Interviewer: A leucine-rich helix flanked by loops poses a chemical problem: how do you cover its oily side chains without stranding nearby polar groups away from water? That is our site on a DUF1878 family protein from Bacillota, and the binder is a 64-residue minibinder.

The target sequence is: MMFKQDYIIRQIESLSSLLAKLLFNKDSTTYDLPSQEAYGQSDLLYKQLEALLAEGKINEAEDTLFKELDGGNLRYFELALDFYGKLNGFDDQYLAAHNYSREEIEEGLKAIAERFGLPL

The starting binder is: MEKFEKKLLKRIDKVFEKAIEKLEHHHHYSHEEIEYIKKRYKELIEKPDSENLAEIFKILMKIV

The two are predicted to dock like this:
């Protein structure tokens, strides 16, 4: 299975892209911050997750995302798409060094979708 | 949340139609393969329970 990781990377990209199109009518999975004076709770969470990822604290960042997730507010789903898109950009060695895996990205996306009522 | 589910199904249909249009014009799928995908989608969307929606998502991931 020489190309298994390439398959999983593409599957995660396809799922993320499909969700962005279905939920936000967007071709990209990026989370767009408003101006600073317009920051809401999800925008502050974005900054917190960004800082945690910069420190290599992938599991802590994921735990924080799920803790703060509000299934009634799609801004948090949009944030999750950006988060997992960034994780999918790391290579397997980096993920493993931080006690994480490529497979957990897809599982995380599916868990987020389930919290919003999407059967994936 | 009820309106979210209805809006989602409407969006799924729009995304599917756009993807099929691209397959017909810009991809090397045969006419028979495209007709099979359309038939399968139509069967699944008529009863959009959890299992059928999951299958629809698998189809969309391949063609979108």
């Amino acid at each position: 299975m020489m190309f298994k990781q390439d398959y999983i990377i593409r599957q995660i990209e396809s799922l993320s892209s499909l969700l962005a199109k279905l939920l936000f009518n967007k071709d990209s999975t990026t989370y767009d911050l408003p101006s600073q004076e317009a920051y809401g709770q999800s925008d502050l969470l974005y900054k917190q997750l960004e800082a945690l990822l910069a420190e290599g604290k992938i599991n802590e960042a994921e735990d924080t995302l799920f803790k703060e997730l509000d299934g009634g507010n799609l801004r948090y789903f949009e944030l999750a798409l950006d988060f997992y898109g960034k994780l999918n950009g790391f290579d397997d060695q980096y993920l493993a060094a931080h006690n994480y895996s490529r497979e957990e990205i897809e599982e995380g996306l599916k868990a987020i979708a389930e919290r919003f009522g999407l059967p994936l | 949340m009820e309106k979210f589910e209805k809006k989602l199904l409407k969006r799924i249909d729009k995304v599917f139609e756009k993807a099929i249009e691209k397959l017909e014009h810009h991809h090397h799928y045969s006419h028979e393969e495209i007709e099979y995908i359309k038939k399968r989608y139509k069967e699944l969307i008529e009863k959009p329970d959890s299992e059928n929606l999951a299958e629809i998502f698998k189809i969309l991931m391949k063609i979108v």

Designer: Every structure and change in binding here is a computed prediction rather than a measurement. Mutations are always in the binder, and each candidate is compared with the parent sequence, the best design so far.

Interviewer: The starting binder has no reliable pose, so Glu2 in a loop and Arg11 in helix 1 have no assignable contacts. Does E2N with R11N sacrifice binding strength?

Designer: No, predicted strength improves, and this becomes the parent sequence. Asn11 rests against target Leu22 and hydrogen-bonds to its backbone, while Asn2 finds no steady partner. That suggests Asn11 helps, but the two mutations are not separated.

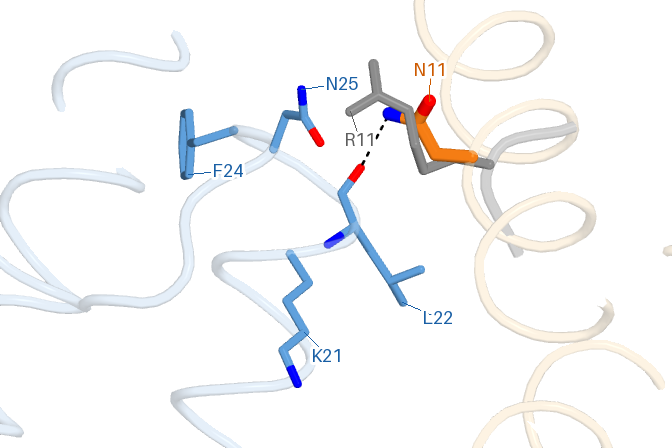
R11N near target Lys21, Leu22 and Asn25, with the old side chain gray, the new one orange and target residues blue. These views use one predicted model apiece and draw its polar contacts as dashes; the discussion ignores those that don't recur across predictions.

Interviewer: In helix 3, Leu53 touches target Pro119, and Met61 lies against target Ser14, Leu15 and Leu18. Would L53F with M61F make binding worse or better?

Designer: Far worse, in the prediction. No dependable pose emerges. Two rigid rings may be too bulky, though neither can be singled out.

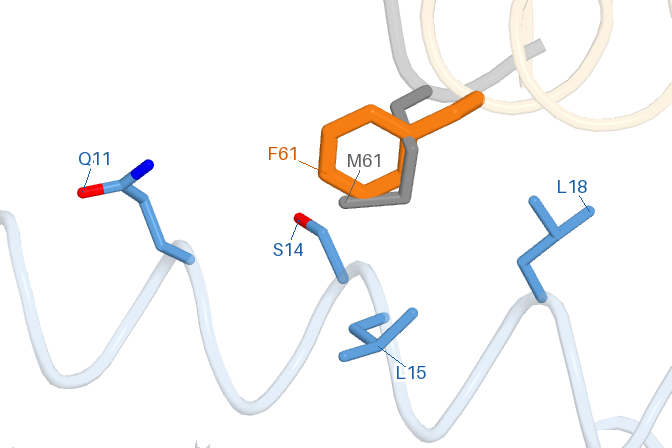
M61F beside target Gln11, Ser14, Leu15 and Leu18.

Interviewer: Asn11 bonds to the backbone of target Leu22. Is N11Y likely to be harmful?

Designer: Yes, it is predicted to be very harmful, and the binder cannot be placed with confidence. A long aromatic side chain probably cannot reproduce the small amide's close approach to that backbone.

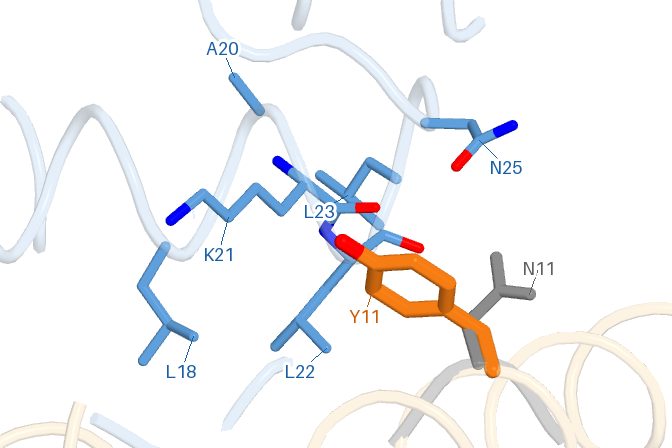
N11Y laid onto the parent's pose, near target Lys21, Leu22 and Leu23.

Interviewer: Asn11 and its helix 1 neighbor Val15 both touch target Leu22. Does N11M with V15I make the binder stickier?

Designer: No, it is modelled as much less sticky, again without a reliable pose. Methionine cannot donate the amide's hydrogen bond, and isoleucine adds bulk, so either could contribute.

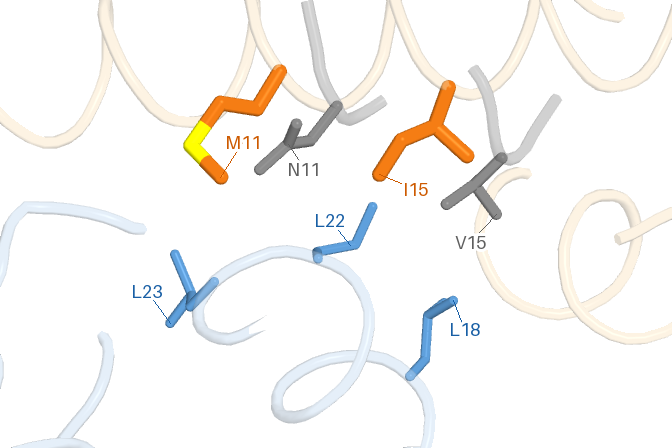
N11M and V15I with target Leu18, Leu22 and Leu23.

Interviewer: Lys14 in helix 1 just grazes target Asn25, while Met61 covers target Ser14, Leu15 and Leu18. Would K14I with M61Q be a step backward?

Designer: Yes, predicted binding worsens. Ile14 has no lasting contact, and Gln61 keeps the leucines but loses the serine. Binder Lys7 gains a hydrogen bond to the backbone of target Leu23. A polar amide against leucines may be costly, but its effect is not isolated.

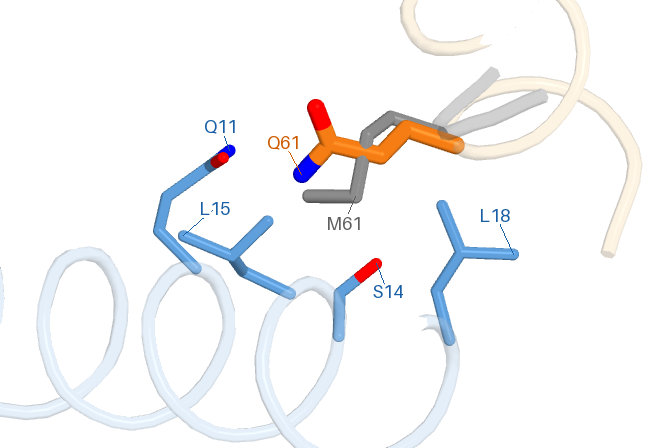
M61Q beside target Gln11, Ser14, Leu15 and Leu18.

Interviewer: In the parent sequence, Lys7 of helix 1 has no steady target contact. Judge K7I: does binding drop?

Designer: No, predicted binding climbs sharply, and K7I is carried forward. Ile7 settles against target Leu23, plausibly burying oily surface that lysine leaves exposed. Elsewhere, binder Asn2 gains a hydrogen bond to the backbone of target Phe116, and binder Glu5 and Val15 reach target Pro119 and Lys21, respectively.

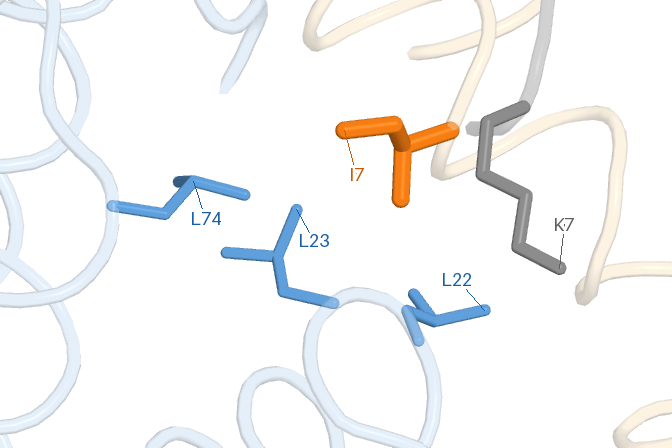
K7I with target Leu22, Leu23 and Leu74.

Interviewer: Val15 now sits against target Lys21 and Leu22. Does V15M sacrifice strength?

Designer: Yes, a great deal of predicted strength. Met15 keeps both partners and adds target Leu18. However, binder Asn2 and Lys14 lose hydrogen bonds to target Gly117 and Asn25, and binder Glu5 leaves target Pro119. The longer side chain may nudge the whole helix out of place.

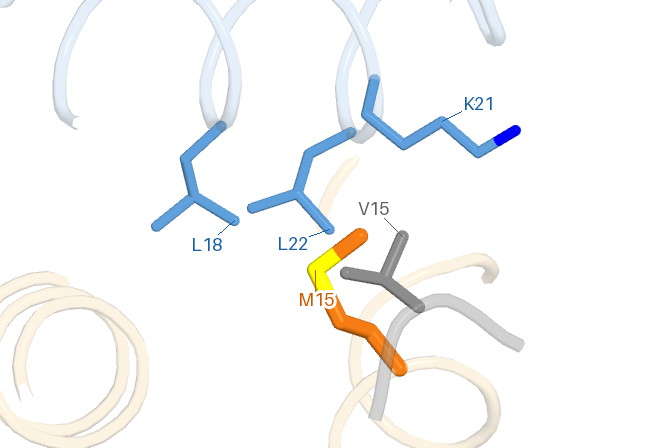
V15M with target Leu18, Lys21 and Leu22.

Interviewer: Met61 lies over target Ser14, Leu15 and Leu18. Would M61F alone make this binder worse or better?

Designer: Worse, as computed. Phe61 trades target Leu18 for Gln11, and binder Asn2 loses its bond to target Phe116. Flexible methionine probably follows this surface more closely than a flat ring.

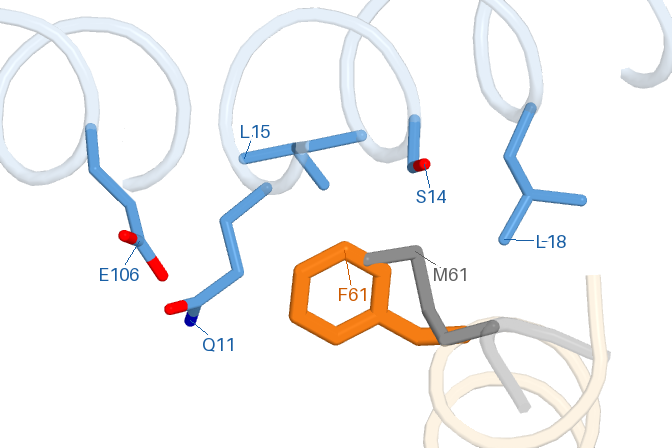
M61F among target Gln11, Ser14, Leu15, Leu18 and Glu106.

Interviewer: Glu5 in helix 1 meets target Pro119, and Leu60 in helix 3 meets target Leu18. Is E5D with L60I likely to do harm?

Designer: Yes, severe harm is predicted. Ile60 retains its partner, but Asp5 only brushes target Gly117. Binder Asn2 loses both its backbone hydrogen bonds, and binder Val15 leaves target Lys21. New contacts from binder Ile7 and Lys58 to target Leu74 and Leu120 apparently do not compensate. Either conservative mutation might shift how the binder sits.

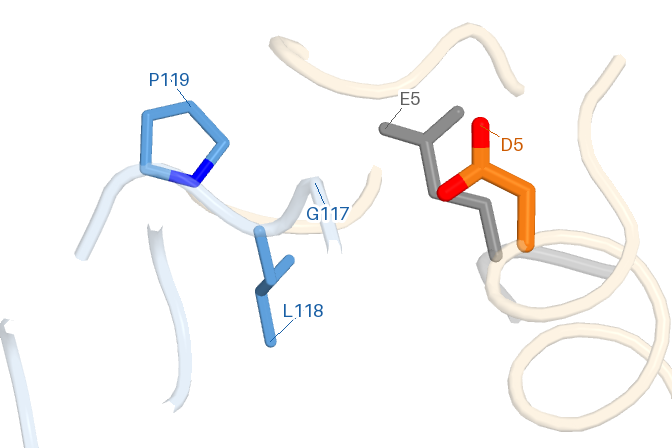
E5D beside target Gly117, Leu118 and Pro119.

Interviewer: Asn11 holds target Leu22, and Ser50 in helix 3 touches target Pro119. Does N11F with S50K make the binder stickier?

Designer: No, far less sticky in the prediction, and the pose changes. Phe11 lies among target Leu19, Phe77, Ala113 and Leu120, while Lys50 meets target Phe24. Losing the amide's bond may let the binder relocate, although both mutations could matter. A well-surrounded ring does not guarantee a better interface.

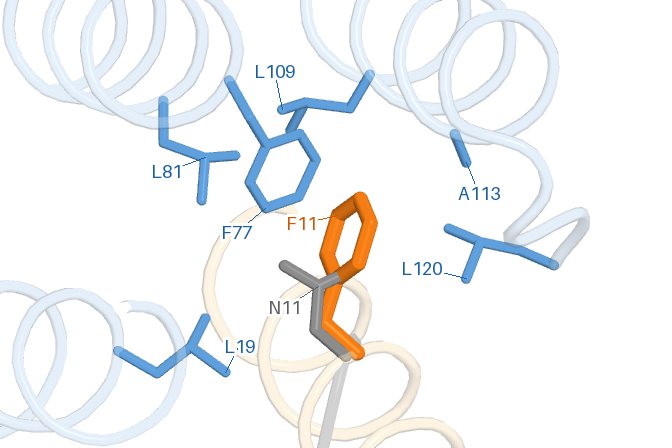
N11F with the old binder laid onto the new pose, near target Leu19, Phe77, Ala113 and Leu120.

Interviewer: Asn2 hydrogen-bonds to the backbone of target Phe116 and Gly117. Would N2G be a step backward?

Designer: Yes, modelled binding worsens. Gly2 makes no stable contact, and binder Lys3 loses a bond to the backbone of target Gly72. Glycine removes the amide and probably loosens this end of the chain.

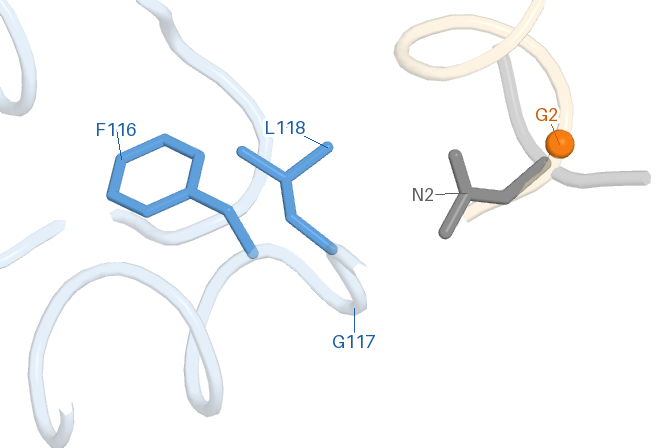
N2G near target Phe116, Gly117 and Leu118.

Interviewer: In helix 3, Ala54 touches target Pro119 and Leu60 touches target Leu18. Judge A54L with L60Y: does binding drop?

Designer: Yes, it is predicted to drop steeply, leaving no trustworthy pose. Both mutations enlarge residues already in contact, so crowding at either is plausible.

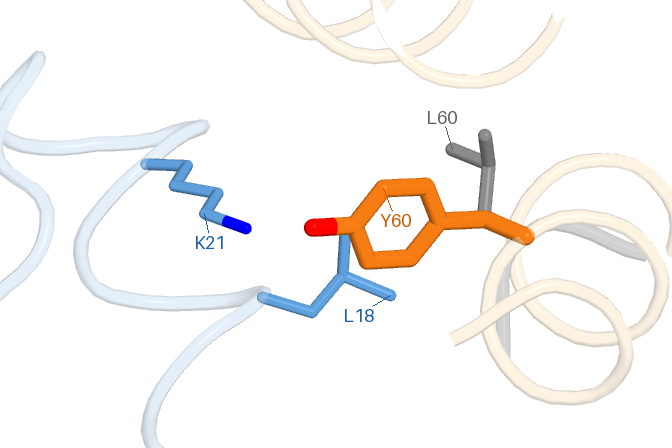
L60Y laid onto the parent's pose, beside target Leu18 and Lys21.

Interviewer: Return to Val15, against target Lys21 and Leu22. Does V15I by itself sacrifice strength?

Designer: Yes, the computed loss is large. Ile15 keeps only target Leu22. That small contact change hardly explains so much, but together with V15M it suggests little room for anything bigger than valine.

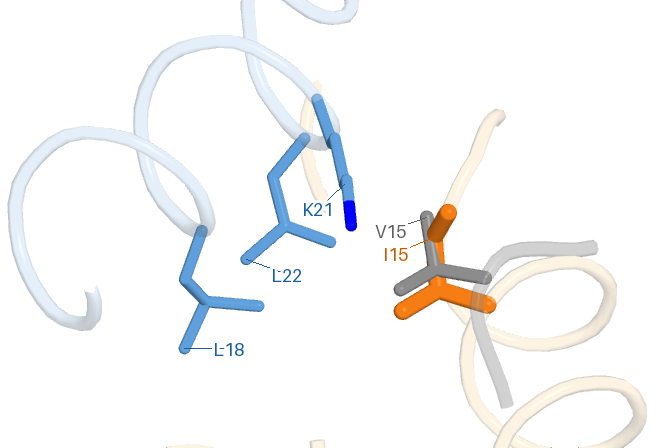
V15I with target Leu18, Lys21 and Leu22.

Interviewer: In this parent sequence, Lys14 hydrogen-bonds to target Asn25. Would K14I alone make binding worse or better?

Designer: Much worse, by prediction. Ile14 has no steady partner, binder Asn2 loses its bond to target Phe116, and binder Glu5 leaves target Pro119. This polar edge seems to suit a long hydrogen-bond donor, so the swap that helps at position 7 does not transfer.

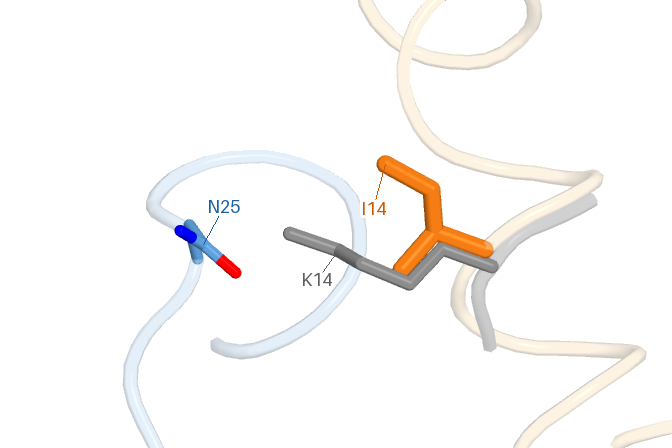
K14I beside target Asn25.

Interviewer: Leu8 in helix 1 rests on target Leu22. Is L8M likely to be harmful?

Designer: No, it is predicted to be beneficial, and it joins the parent sequence. Met8 keeps target Leu22 and adds Leu23 and Leu118. Its unbranched, flexible chain appears to bridge the target's helix and loop.

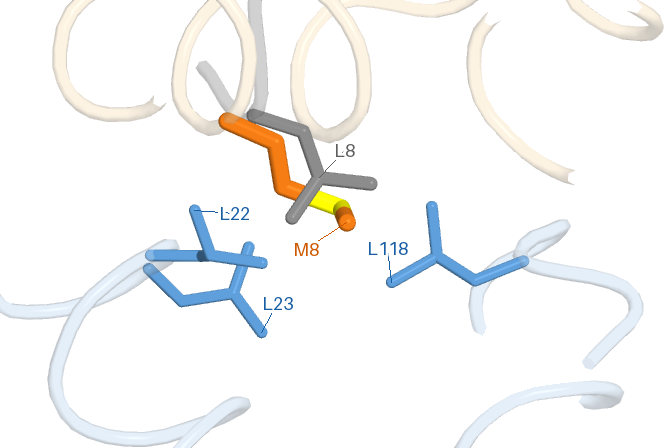
L8M among target Leu22, Leu23 and Leu118.

Interviewer: Phe57 in helix 3 contacts target Leu15, Leu18, Leu19, Leu22 and Leu120. Does F57I make the binder stickier?

Designer: No, it is expected to be less sticky. Ile57 gains target Leu118 but gives up Leu15, Leu18 and Leu19, and binder Asn2 loses its bond to target Gly117. Isoleucine is probably too small to span this leucine cluster.

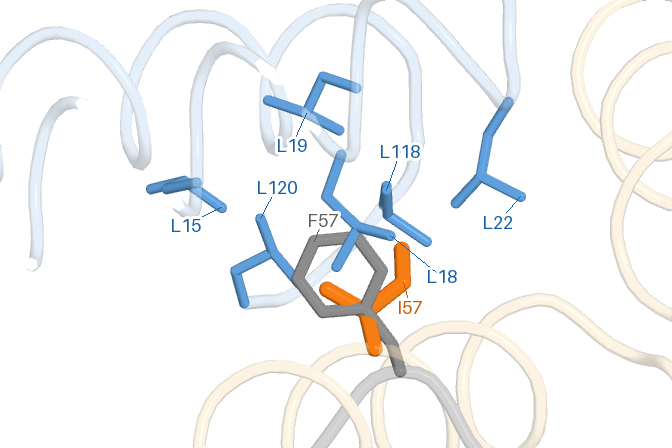
F57I among target Leu15, Leu18, Leu19, Leu22, Leu118 and Leu120.

Interviewer: With Phe57 in that cluster and Met61 over target Ser14, Leu15 and Leu18, would F57Y plus M61Y be a step backward?

Designer: Yes, computed binding worsens. Tyr57 keeps the same leucine contacts, while Tyr61 loses target Leu18 and hydrogen-bonds to target Glu106. The cost could come from burying a hydroxyl among leucines, from the ring at 61, or both.

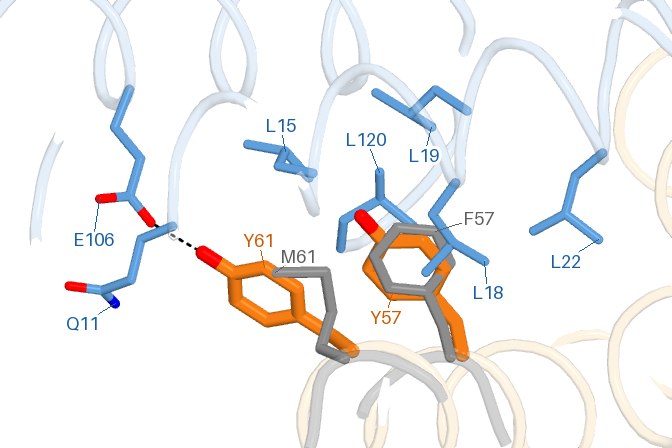
F57Y and M61Y near target Leu15, Leu18, Leu19, Leu22 and Glu106.

Interviewer: Asn2 bonds to the backbone of target Phe116 and Gly117, and Met61 covers target Ser14, Leu15 and Leu18. Judge N2L with M61L: does binding drop?

Designer: Yes, predicted binding drops a long way. Leu61 keeps the same partners, but Leu2 holds none, and binder Phe4 shifts from target Gly72 to Leu23 and Gly117. The missing hydrogen bonds are a plausible cause, though this candidate cannot rule out M61L.

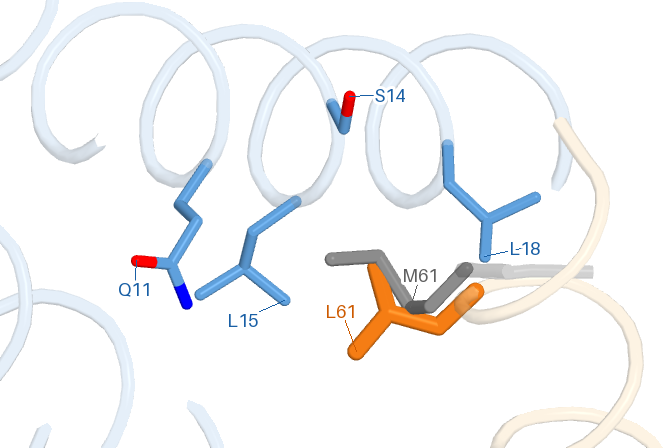
M61L beside target Gln11, Ser14, Leu15 and Leu18.

Interviewer: Which candidate ranks best overall?

Designer: The one carrying E2N, K7I, L8M and R11N. It is predicted to bind far better than the start, with a confidently modelled interface.

Its sequence is: MNKFEKIMLKNIDKVFEKAIEKLEHHHHYSHEEIEYIKKRYKELIEKPDSENLAEIFKILMKIV

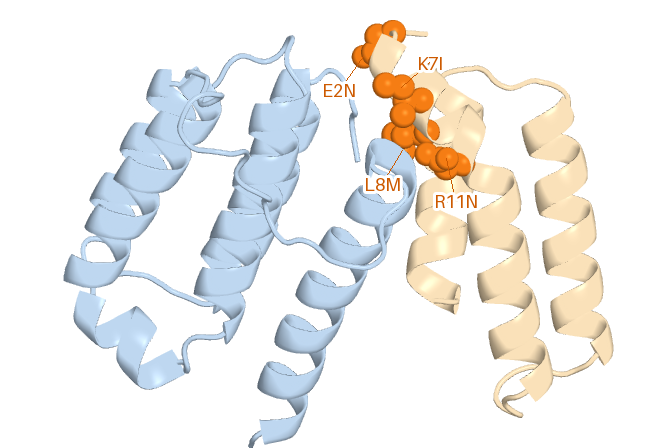
The whole final complex, with the target pale blue, the binder pale orange and side chains that differ from the start as orange spheres.

Interviewer: So what does this target want from a binder?

Designer: The predictions favor a closely fitted hydrophobic center. From helix 3, Phe57 spans the target's leucine cluster, supported by Leu60 and flexible Met61 around target Leu18. From helix 1, Ile7 covers target Leu23, Met8 reaches across to target Leu118, and Ile12 and small Val15 meet target Leu22. Binder Phe4 lies against target Gly72, Leu74 and Phe116.

Around that center, they favor hydrogen-bonding side chains: short amides at binder positions 2 and 11 for the target's backbone, and lysine at 14 for target Asn25. They argue against making those polar positions oily, enlarging binder Val15, shrinking binder Phe57 or putting a ring at 61. Extra bulk at binder positions 53, 54 and 60 also looks unfavorable, though that evidence comes only from paired mutations.